# Side-chain changes at the interface of an antibody Fv with an XkdX family protein

The target is an XkdX family protein from Bacillota: MPYEKITLDMLTTESVSVKTQQYIDVSGTEYPIGEPHRKAYTNSLSGREQVTDELPATQQSAIFAIWGSTPTVEESEQEA

The starting antibody Fv, numbered sequentially along each chain, is: VH: QVQLVQSGAEVKKPGASVKVSCKASGYTFTIGPMHWVRQAPGQGLEWMGRIFPLSGSTKYAPRLQDRVTMTRDTSTSTVYMELSSLRSEDTAVYYCARYVLIGGGLEDYWGQGTTVTVSS VL: DVVMTQSPLSLPVTLGQPASISCKSSQSLQPYSAALNLNWFQQRPGQSPRRLIYEASNRDSGVPDRFSGSGSGTDFTLKISRVEAEDVGVYYCMQELKGPGTFGQGTRLEIK

A model of the two together, with the target as the first chain:
Amino acid sequence: MPYEKITLDMLTTESVSVKTQQYIDVSGTEYPIGEPHRKAYTNSLSGREQVTDELPATQQSAIFAIWGSTPTVEESEQEA
Amino acid sequence: QVQLVQSGAEVKKPGASVKVSCKASGYTFTIGPMHWVRQAPGQGLEWMGRIFPLSGSTKYAPRLQDRVTMTRDTSTSTVYMELSSLRSEDTAVYYCARYVLIGGGLEDYWGQGTTVTVSS
Amino acid sequence: DVVMTQSPLSLPVTLGQPASISCKSSQSLQPYSAALNLNWFQQRPGQSPRRLIYEASNRDSGVPDRFSGSGSGTDFTLKISRVEAEDVGVYYCMQELKGPGTFGQGTRLEIK
């Protein structure tokens, strides 16, 4: 049964790069499956929603502890 | 002291609408989503949707999306859930809930519940 | 839609003994965010629900360490190592993959 490990890289007050790598355990040995997936999130209105909708509570907690209560990156398309 | 205080019980007839409010205090209202969950008598929990108060962005359960609307008023720190075209099976207790970051962990908070009774 | 199926639906337990509740999903919760969206809730009689476990295995703040969660993919388990009187209530698993969240039917835990 595959499982994931998630790494938070370059977490600043403005952004984070999130790496997701799948693994499988075969007879007690852990093997990576395929290439890792990476996605960058910004501390904007939409970025905060993406973090909330896409990431686990543990990673959300870590990210929002640094990002704080308000966006630090502005949205360029507020009417959309 | 985080609090979610909901509006009072409602009795409605089939076909009517109901709008339940959830007023938040004790934290920054605009951080994170507010969820709505309902529970029919003697039944389990049903997730209805969530609203992100800062942007107003919503997501709804597919079974309810044609009838549910969630809104917010940031000036009063209040979210609303409106359910239209009520049926007897909408009789339930309706809860608002959210997670709040305190001390490095997310904690969940729930409103006290609002009983909505739909009867002919 | 992801269907969450709990067993047993009724769980009478002797005080001080262990309890185990199973939750199965109709789809793997393991793609990208699967384990991330599996929660366990407790609802004591007459009270609002309370989250116990998030991300399948992490205890929420203030939850006693006699509660533990495990599992992956489609099969998840909540365990109570030693049931206490205050544990009486209904327990729900819940997933919230990208899309609508869904709860299991609930497991009523009672002291026999």

All structures and effects described here come from computation, and none has been measured by experiment.

## Light-chain loops L1 and L3

The first step, light A34→P/K98→G, is predicted to be beneficial. In CDR-L1, A34 has no lasting contact with the target, whereas proline grazes target E4, I6, T20, E54, L55 and P56. In CDR-L3, glycine gives up the packing of K98 against target E54. The binding pose shifts, bringing heavy S55 against target L45 and heavy L101 against target Q60, while light E55 loses its packing with target A57 and its hydrogen bonds to T58. Proline may stiffen its loop, but neither change can be credited alone. Both enter the parent sequence, the best design so far, on which the next step builds.

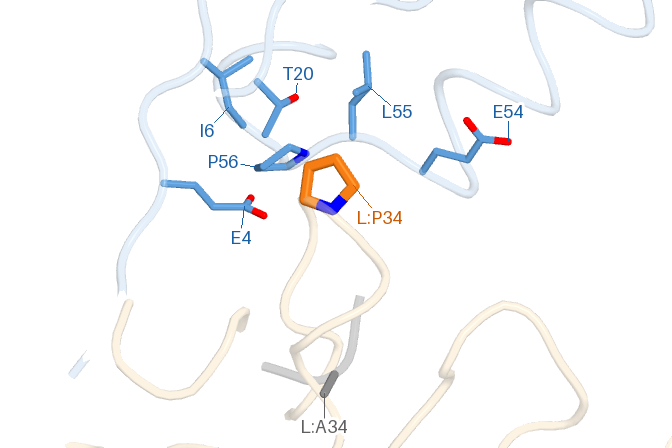
Light A34→P near target E4, I6 and E54 to P56, with the old binder laid onto the new pose (old side chain gray, new one orange, target residues blue). Only one of the repeated predictions is pictured each time, with dashes for its possible hydrogen bonds; the description keeps to bonds found in a majority of the models.

## The heavy-chain loops and CDR-L1

Heavy G104→Y is expected to give a weaker binder. The backbone of this CDR-H3 glycine hydrogen-bonds to target S61, and a bulky ring may be hard to fit at such a close approach. The variant cannot be placed reliably on the target, so its contacts are unknown. Glycine stays.

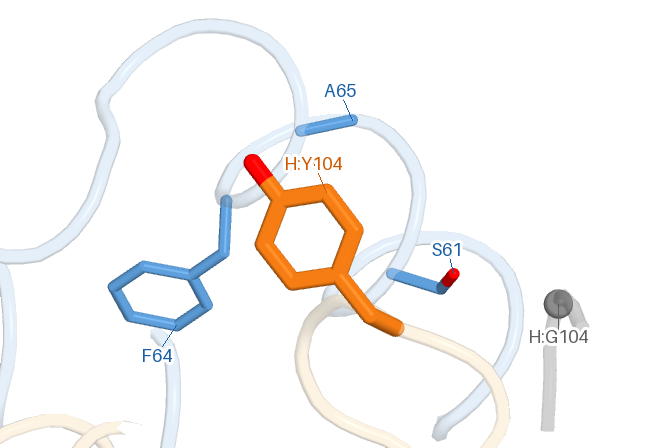
Heavy G104→Y laid onto the parent pose, beside target S61, F64 and A65.

In CDR-H1, heavy G32→L is also predicted to be deleterious and is set aside. Glycine only brushes target T52, and the leucine variant has no dependable binding pose. So small a contact does not explain the result, although the loop may need the compactness or backbone freedom of glycine.

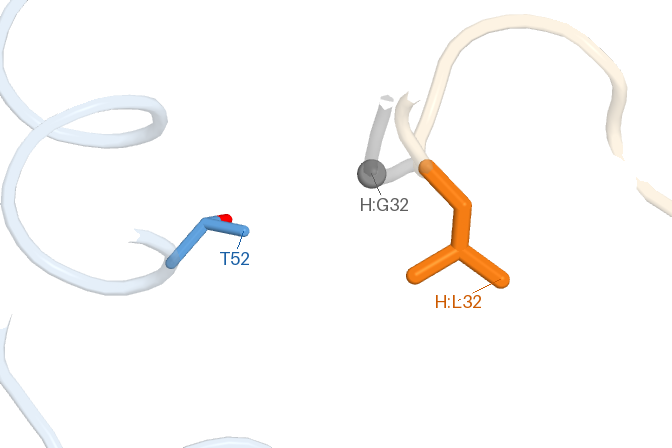
Heavy G32→L superimposed on the parent pose, near target T52.

With heavy F52→R, the Fv is expected to be a much weaker binder. The CDR-H2 phenylalanine lies against target E49 and T52, while the arginine variant's position on the target is uncertain. A positive charge might seem suited to the nearby target acids E49 and D53, but the result suggests that it cannot replace the packing of a flat ring.

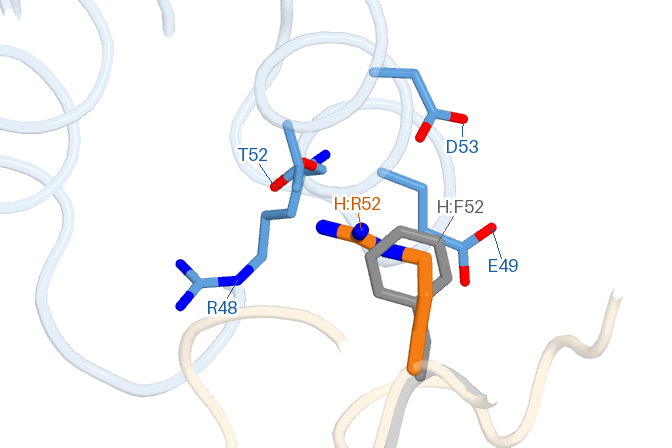
Heavy F52→R on the parent pose, with target R48, E49, T52 and D53.

Heavy I31→N is predicted to be strongly deleterious. In CDR-H1, isoleucine rests on target F64 and S69, offering a nonpolar surface to the aromatic ring. Asparagine is similar in size, but its amide prefers water or hydrogen-bond partners. Lost hydrophobic packing is a plausible cause, though no trustworthy pose is available to show it.

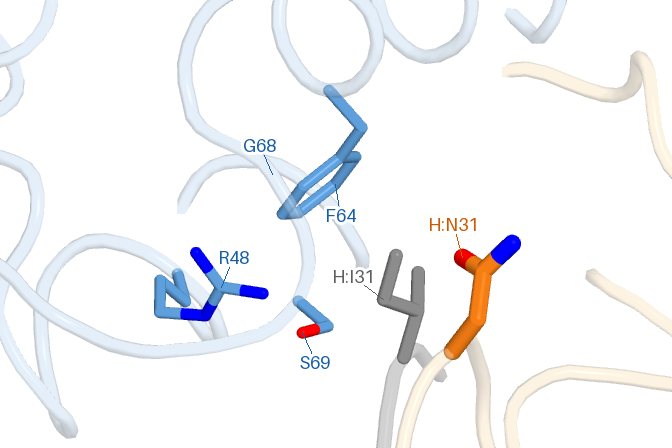
Heavy I31→N overlaid on the parent pose, among target R48, F64, G68 and S69.

A much weaker binder is expected from light A35→L. The methyl group of this CDR-L1 alanine sits against target L55, and the variant cannot be positioned with confidence. Since leucine keeps the nonpolar character, its size is the likelier problem: the space beside target L55 may admit only a small side chain.

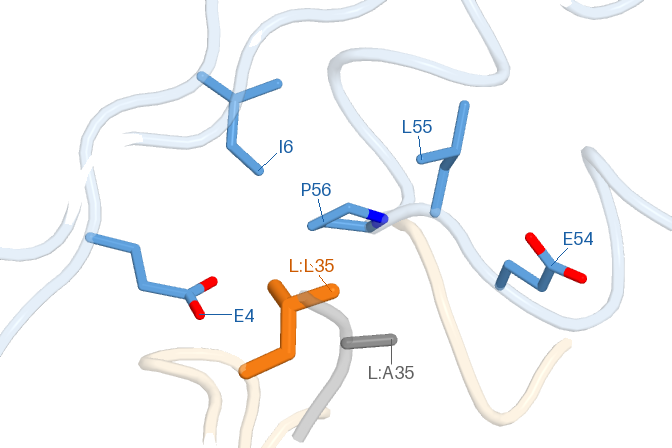
Light A35→L laid onto the parent pose, near target E4, I6, E54, L55 and P56.

For heavy P33→E, the predicted effect is strongly deleterious. The CDR-H1 proline is in contact with target T52, whereas the contacts of glutamate cannot be assigned. The change frees a constrained backbone and introduces a negative charge near target D53, and either could unsettle this part of the interface.

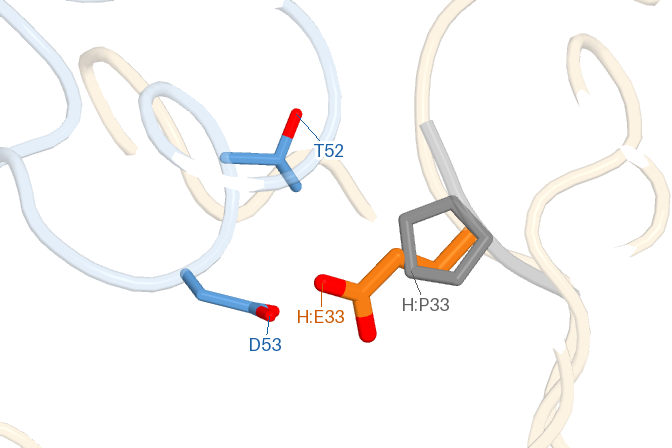
Heavy P33→E on the parent pose, beside target T52 and D53.

Heavy L101→E is likewise expected to make a far weaker binder. From CDR-H3, leucine covers target Q60, S61 and F64, all helical residues. The variant has no reliable pose, but burying a carboxylate against a phenylalanine ring would probably cost hydration with little in return. The parent sequence still carries only the changes from the first step.

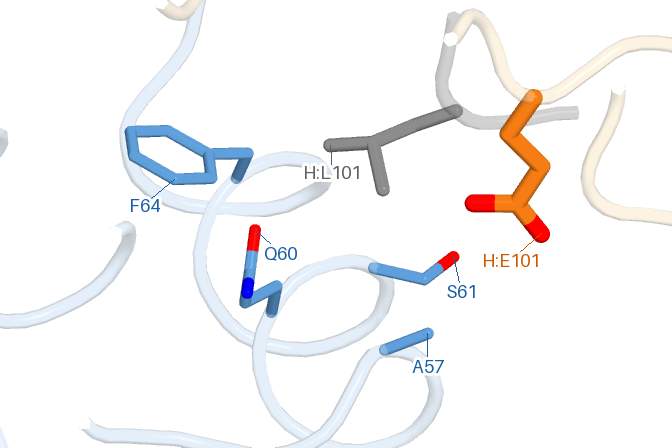
Heavy L101→E superimposed on the parent pose, with target A57, Q60, S61 and F64.

## The base of CDR-L3

Light G101→W is predicted to be strongly beneficial and joins the parent sequence. Neither residue keeps a contact with the target, and the differences appear elsewhere. Heavy L101 exchanges its packing against target Q60 for A65, while heavy L106 takes up target Q60 and forms a backbone hydrogen bond to S61. Light Y54 loses its packing with target A57. One inference is that tryptophan fills space within the Fv, perhaps between the two domains, and so helps seat CDR-H3 on the target helix.

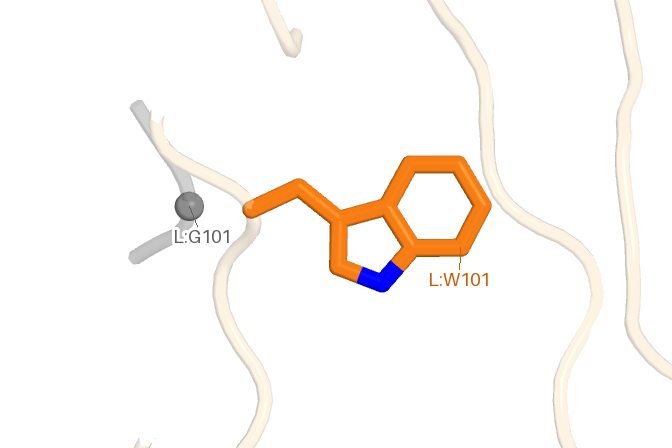
Light G101→W, with the old binder laid onto the new pose and no target residue near enough to draw.

## Contacts along the target helices and adjoining loops

The paired change heavy G104→K/light L36→I is expected to yield a weaker binder. At heavy position 104, glycine now only skims target S61, and lysine does no more. In CDR-L1, L36 packs against target P56, but isoleucine, which branches closer to the backbone, hardly reaches it. Heavy L101 also loses target A65. Looser packing may account for the outcome, though the two changes cannot be separated, and neither is kept.

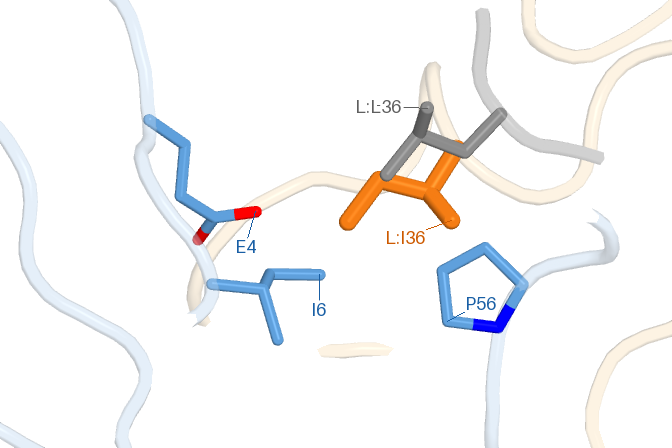
Light L36→I beside target E4, I6 and P56.

Heavy L54→V, in CDR-H2, is predicted to be deleterious. Leucine spans target L45, in a helix, and P71, in a loop, while the shorter valine holds only L45. Heavy F52 gains contact with target D53, but heavy T28, P33 and L101 lose their packing with target S69, T52 and A65, respectively. The reach of leucine appears to matter here, and it is retained.

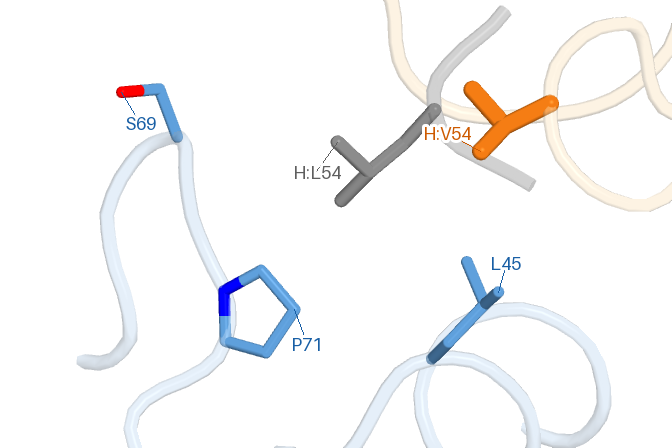
Heavy L54→V with target L45, S69 and P71.

A far weaker binder is expected from heavy F52→M. Methionine replaces the ring that covers target E49 and T52 with a flexible nonpolar chain, and no convincing pose results. Taken with the arginine variant, this suggests that the site depends on the breadth and rigidity of phenylalanine, and that hydrophobicity alone is insufficient.

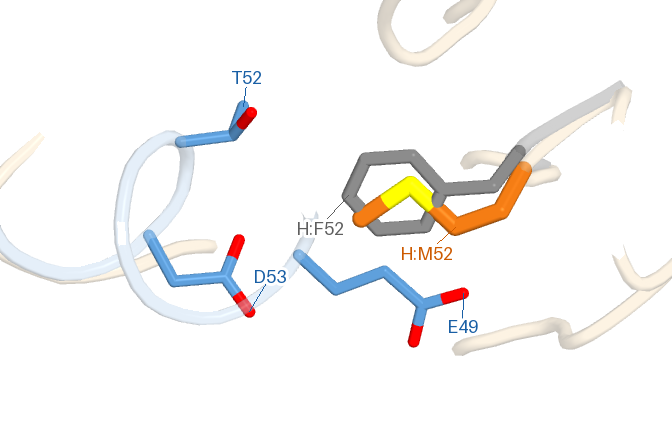
Heavy F52→M overlaid on the parent pose, near target E49, T52 and D53.

## CDR-L3 and target D53

Light G99→A is predicted to be strongly deleterious. Glycine lightly touches target D53, and alanine has no persistent contact. The neighbouring light G98 also loses a backbone-to-backbone hydrogen bond that it makes with target D53 in the current parent. Such a large effect from a methyl group suggests that the loop needs a conformation, or a close fit, that glycine permits.

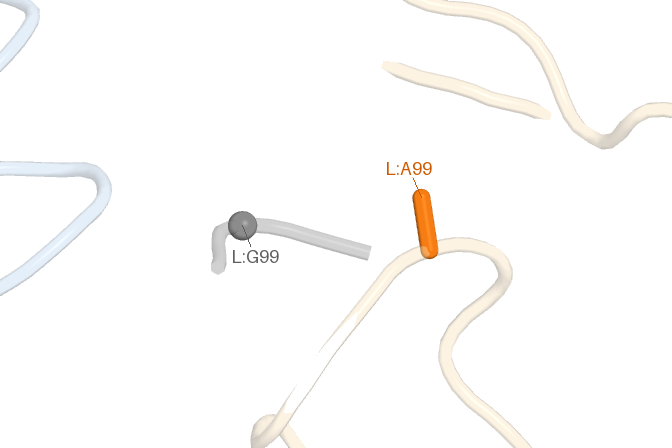
Light G99→A, with the old binder laid onto the new pose and no target residue within drawing range.

At the same position, light G99→Q is expected to produce a much weaker binder. Glutamine forms its own hydrogen bond to target D53, but the backbone bond from light G98 again disappears, along with the packing of heavy L101 on target F64 and of light L36 on target P56. The new polar contact apparently cannot repay a disturbance of the loop, and G99 remains.

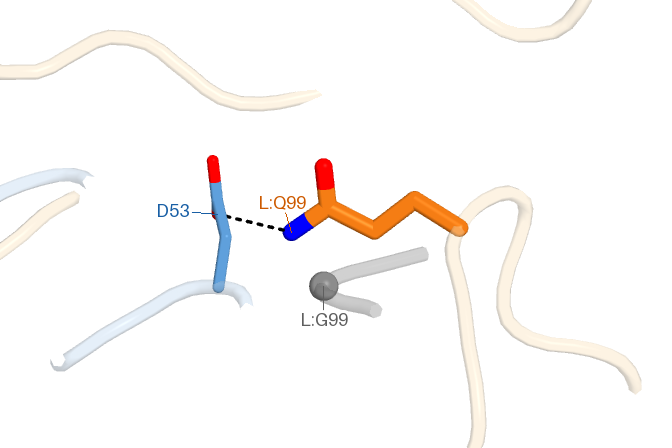
Light G99→Q beside target D53, with the old binder laid onto the new pose.

Light P100→R is expected to give a stronger binder and is carried into the parent sequence. Neither proline nor arginine engages the target steadily, and no contact is gained or lost elsewhere, so the contacts do not explain the gain. Greater backbone freedom, or a long-range attraction to the target's acidic residues, is possible but conjectural.

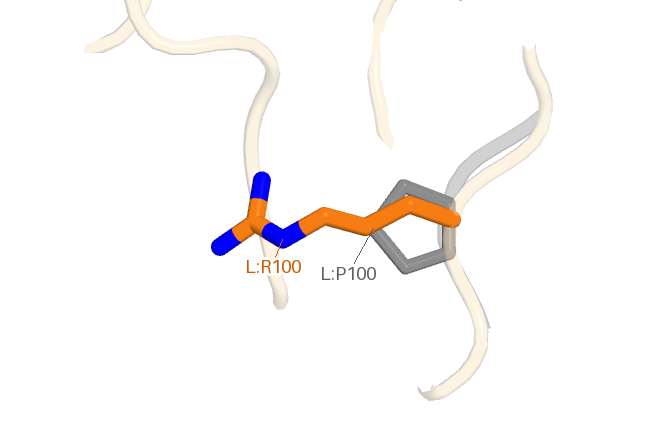
Light P100→R, with no target residue close enough to be shown.

## CDR-H2 and the edge of CDR-L2

Repeated on the updated parent sequence, heavy F52→R is again predicted to be strongly deleterious. Phenylalanine still lies across target E49 and T52, and the arginine variant again lacks a credible pose. The preference for the ring thus appears to persist through the intervening changes in CDR-L3.

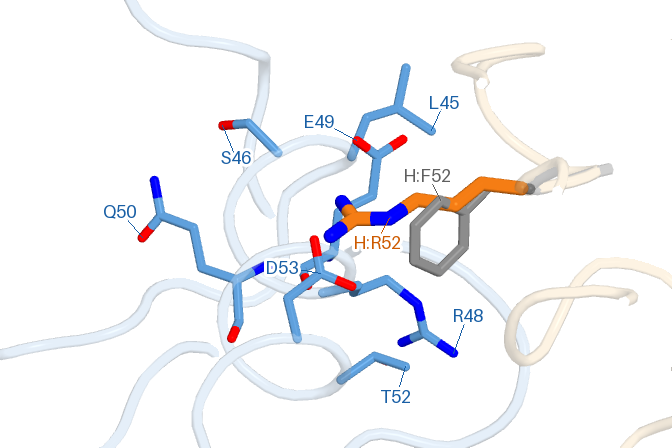
Heavy F52→R laid onto the parent pose, with target residues including L45, R48, E49, T52 and D53.

Light Y54→G is expected to make a weaker binder and is not adopted. This framework tyrosine makes only glancing contact with target A57 and T58, and glycine makes none that lasts. However, the adjacent light E55 loses its hydrogen bonds to the backbone and side chain of target T58, which are present again in this parent, and heavy L106 loses its backbone bond to target S61. The ring probably serves as a support for these residues.

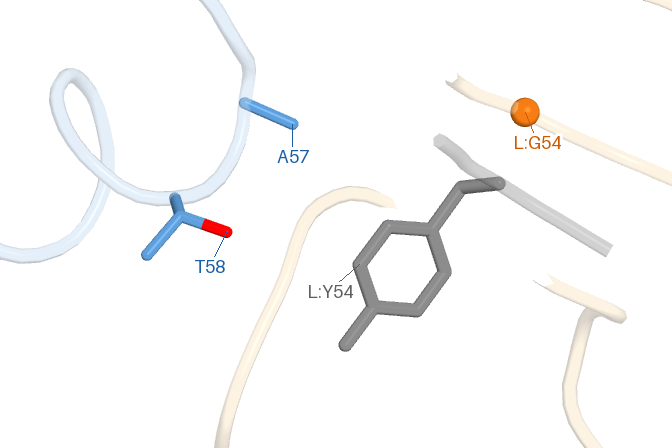
Light Y54→G near target A57 and T58.

## The interface as a whole

The best design carries light A34→P/K98→G/P100→R/G101→W with an unchanged heavy chain. It is expected to be a much stronger binder than the starting Fv, and its interface is predicted with moderate confidence.

Its sequence is: VH: QVQLVQSGAEVKKPGASVKVSCKASGYTFTIGPMHWVRQAPGQGLEWMGRIFPLSGSTKYAPRLQDRVTMTRDTSTSTVYMELSSLRSEDTAVYYCARYVLIGGGLEDYWGQGTTVTVSS VL: DVVMTQSPLSLPVTLGQPASISCKSSQSLQPYSPALNLNWFQQRPGQSPRRLIYEASNRDSGVPDRFSGSGSGTDFTLKISRVEAEDVGVYYCMQELGGRWTFGQGTRLEIK

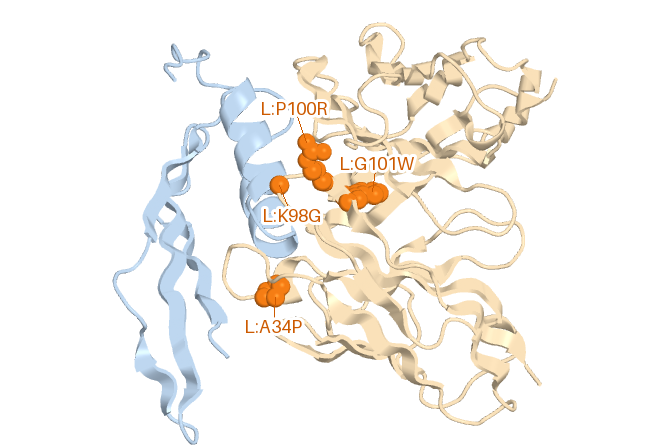
The whole final complex, with the target pale blue, the binder pale orange and the side chains that differ from the start as orange spheres.

The predictions favor nonpolar heavy-chain side chains fitted to the target's helical surface: an aromatic ring at heavy 52 over target E49 and T52, proline at heavy 33 against target T52, and leucine at heavy 54, long enough to bridge target L45 and P71. Heavy I31 and L101 share target F64, while heavy L106 lies along target A57 and Q60. Polar contacts surround this core, although their residues are not varied here. Heavy R50 and K59 form salt bridges with target D53, heavy S55 hydrogen-bonds to target E49, and light E55 to target A57 and T58.

On the light chain, the predictions favor a small residue at 35, glycine at 99 and the combination of P34 with G98, while light L36 maintains the packing on target P56. They also favor light Y54, R100 and W101, which have little or no direct contact and presumably act indirectly. The changes to avoid are charged or polar groups in the nonpolar core, loss of the ring at heavy 52, a shorter side chain at heavy 54, and added bulk at heavy G32, heavy G104, light A35 or light G99.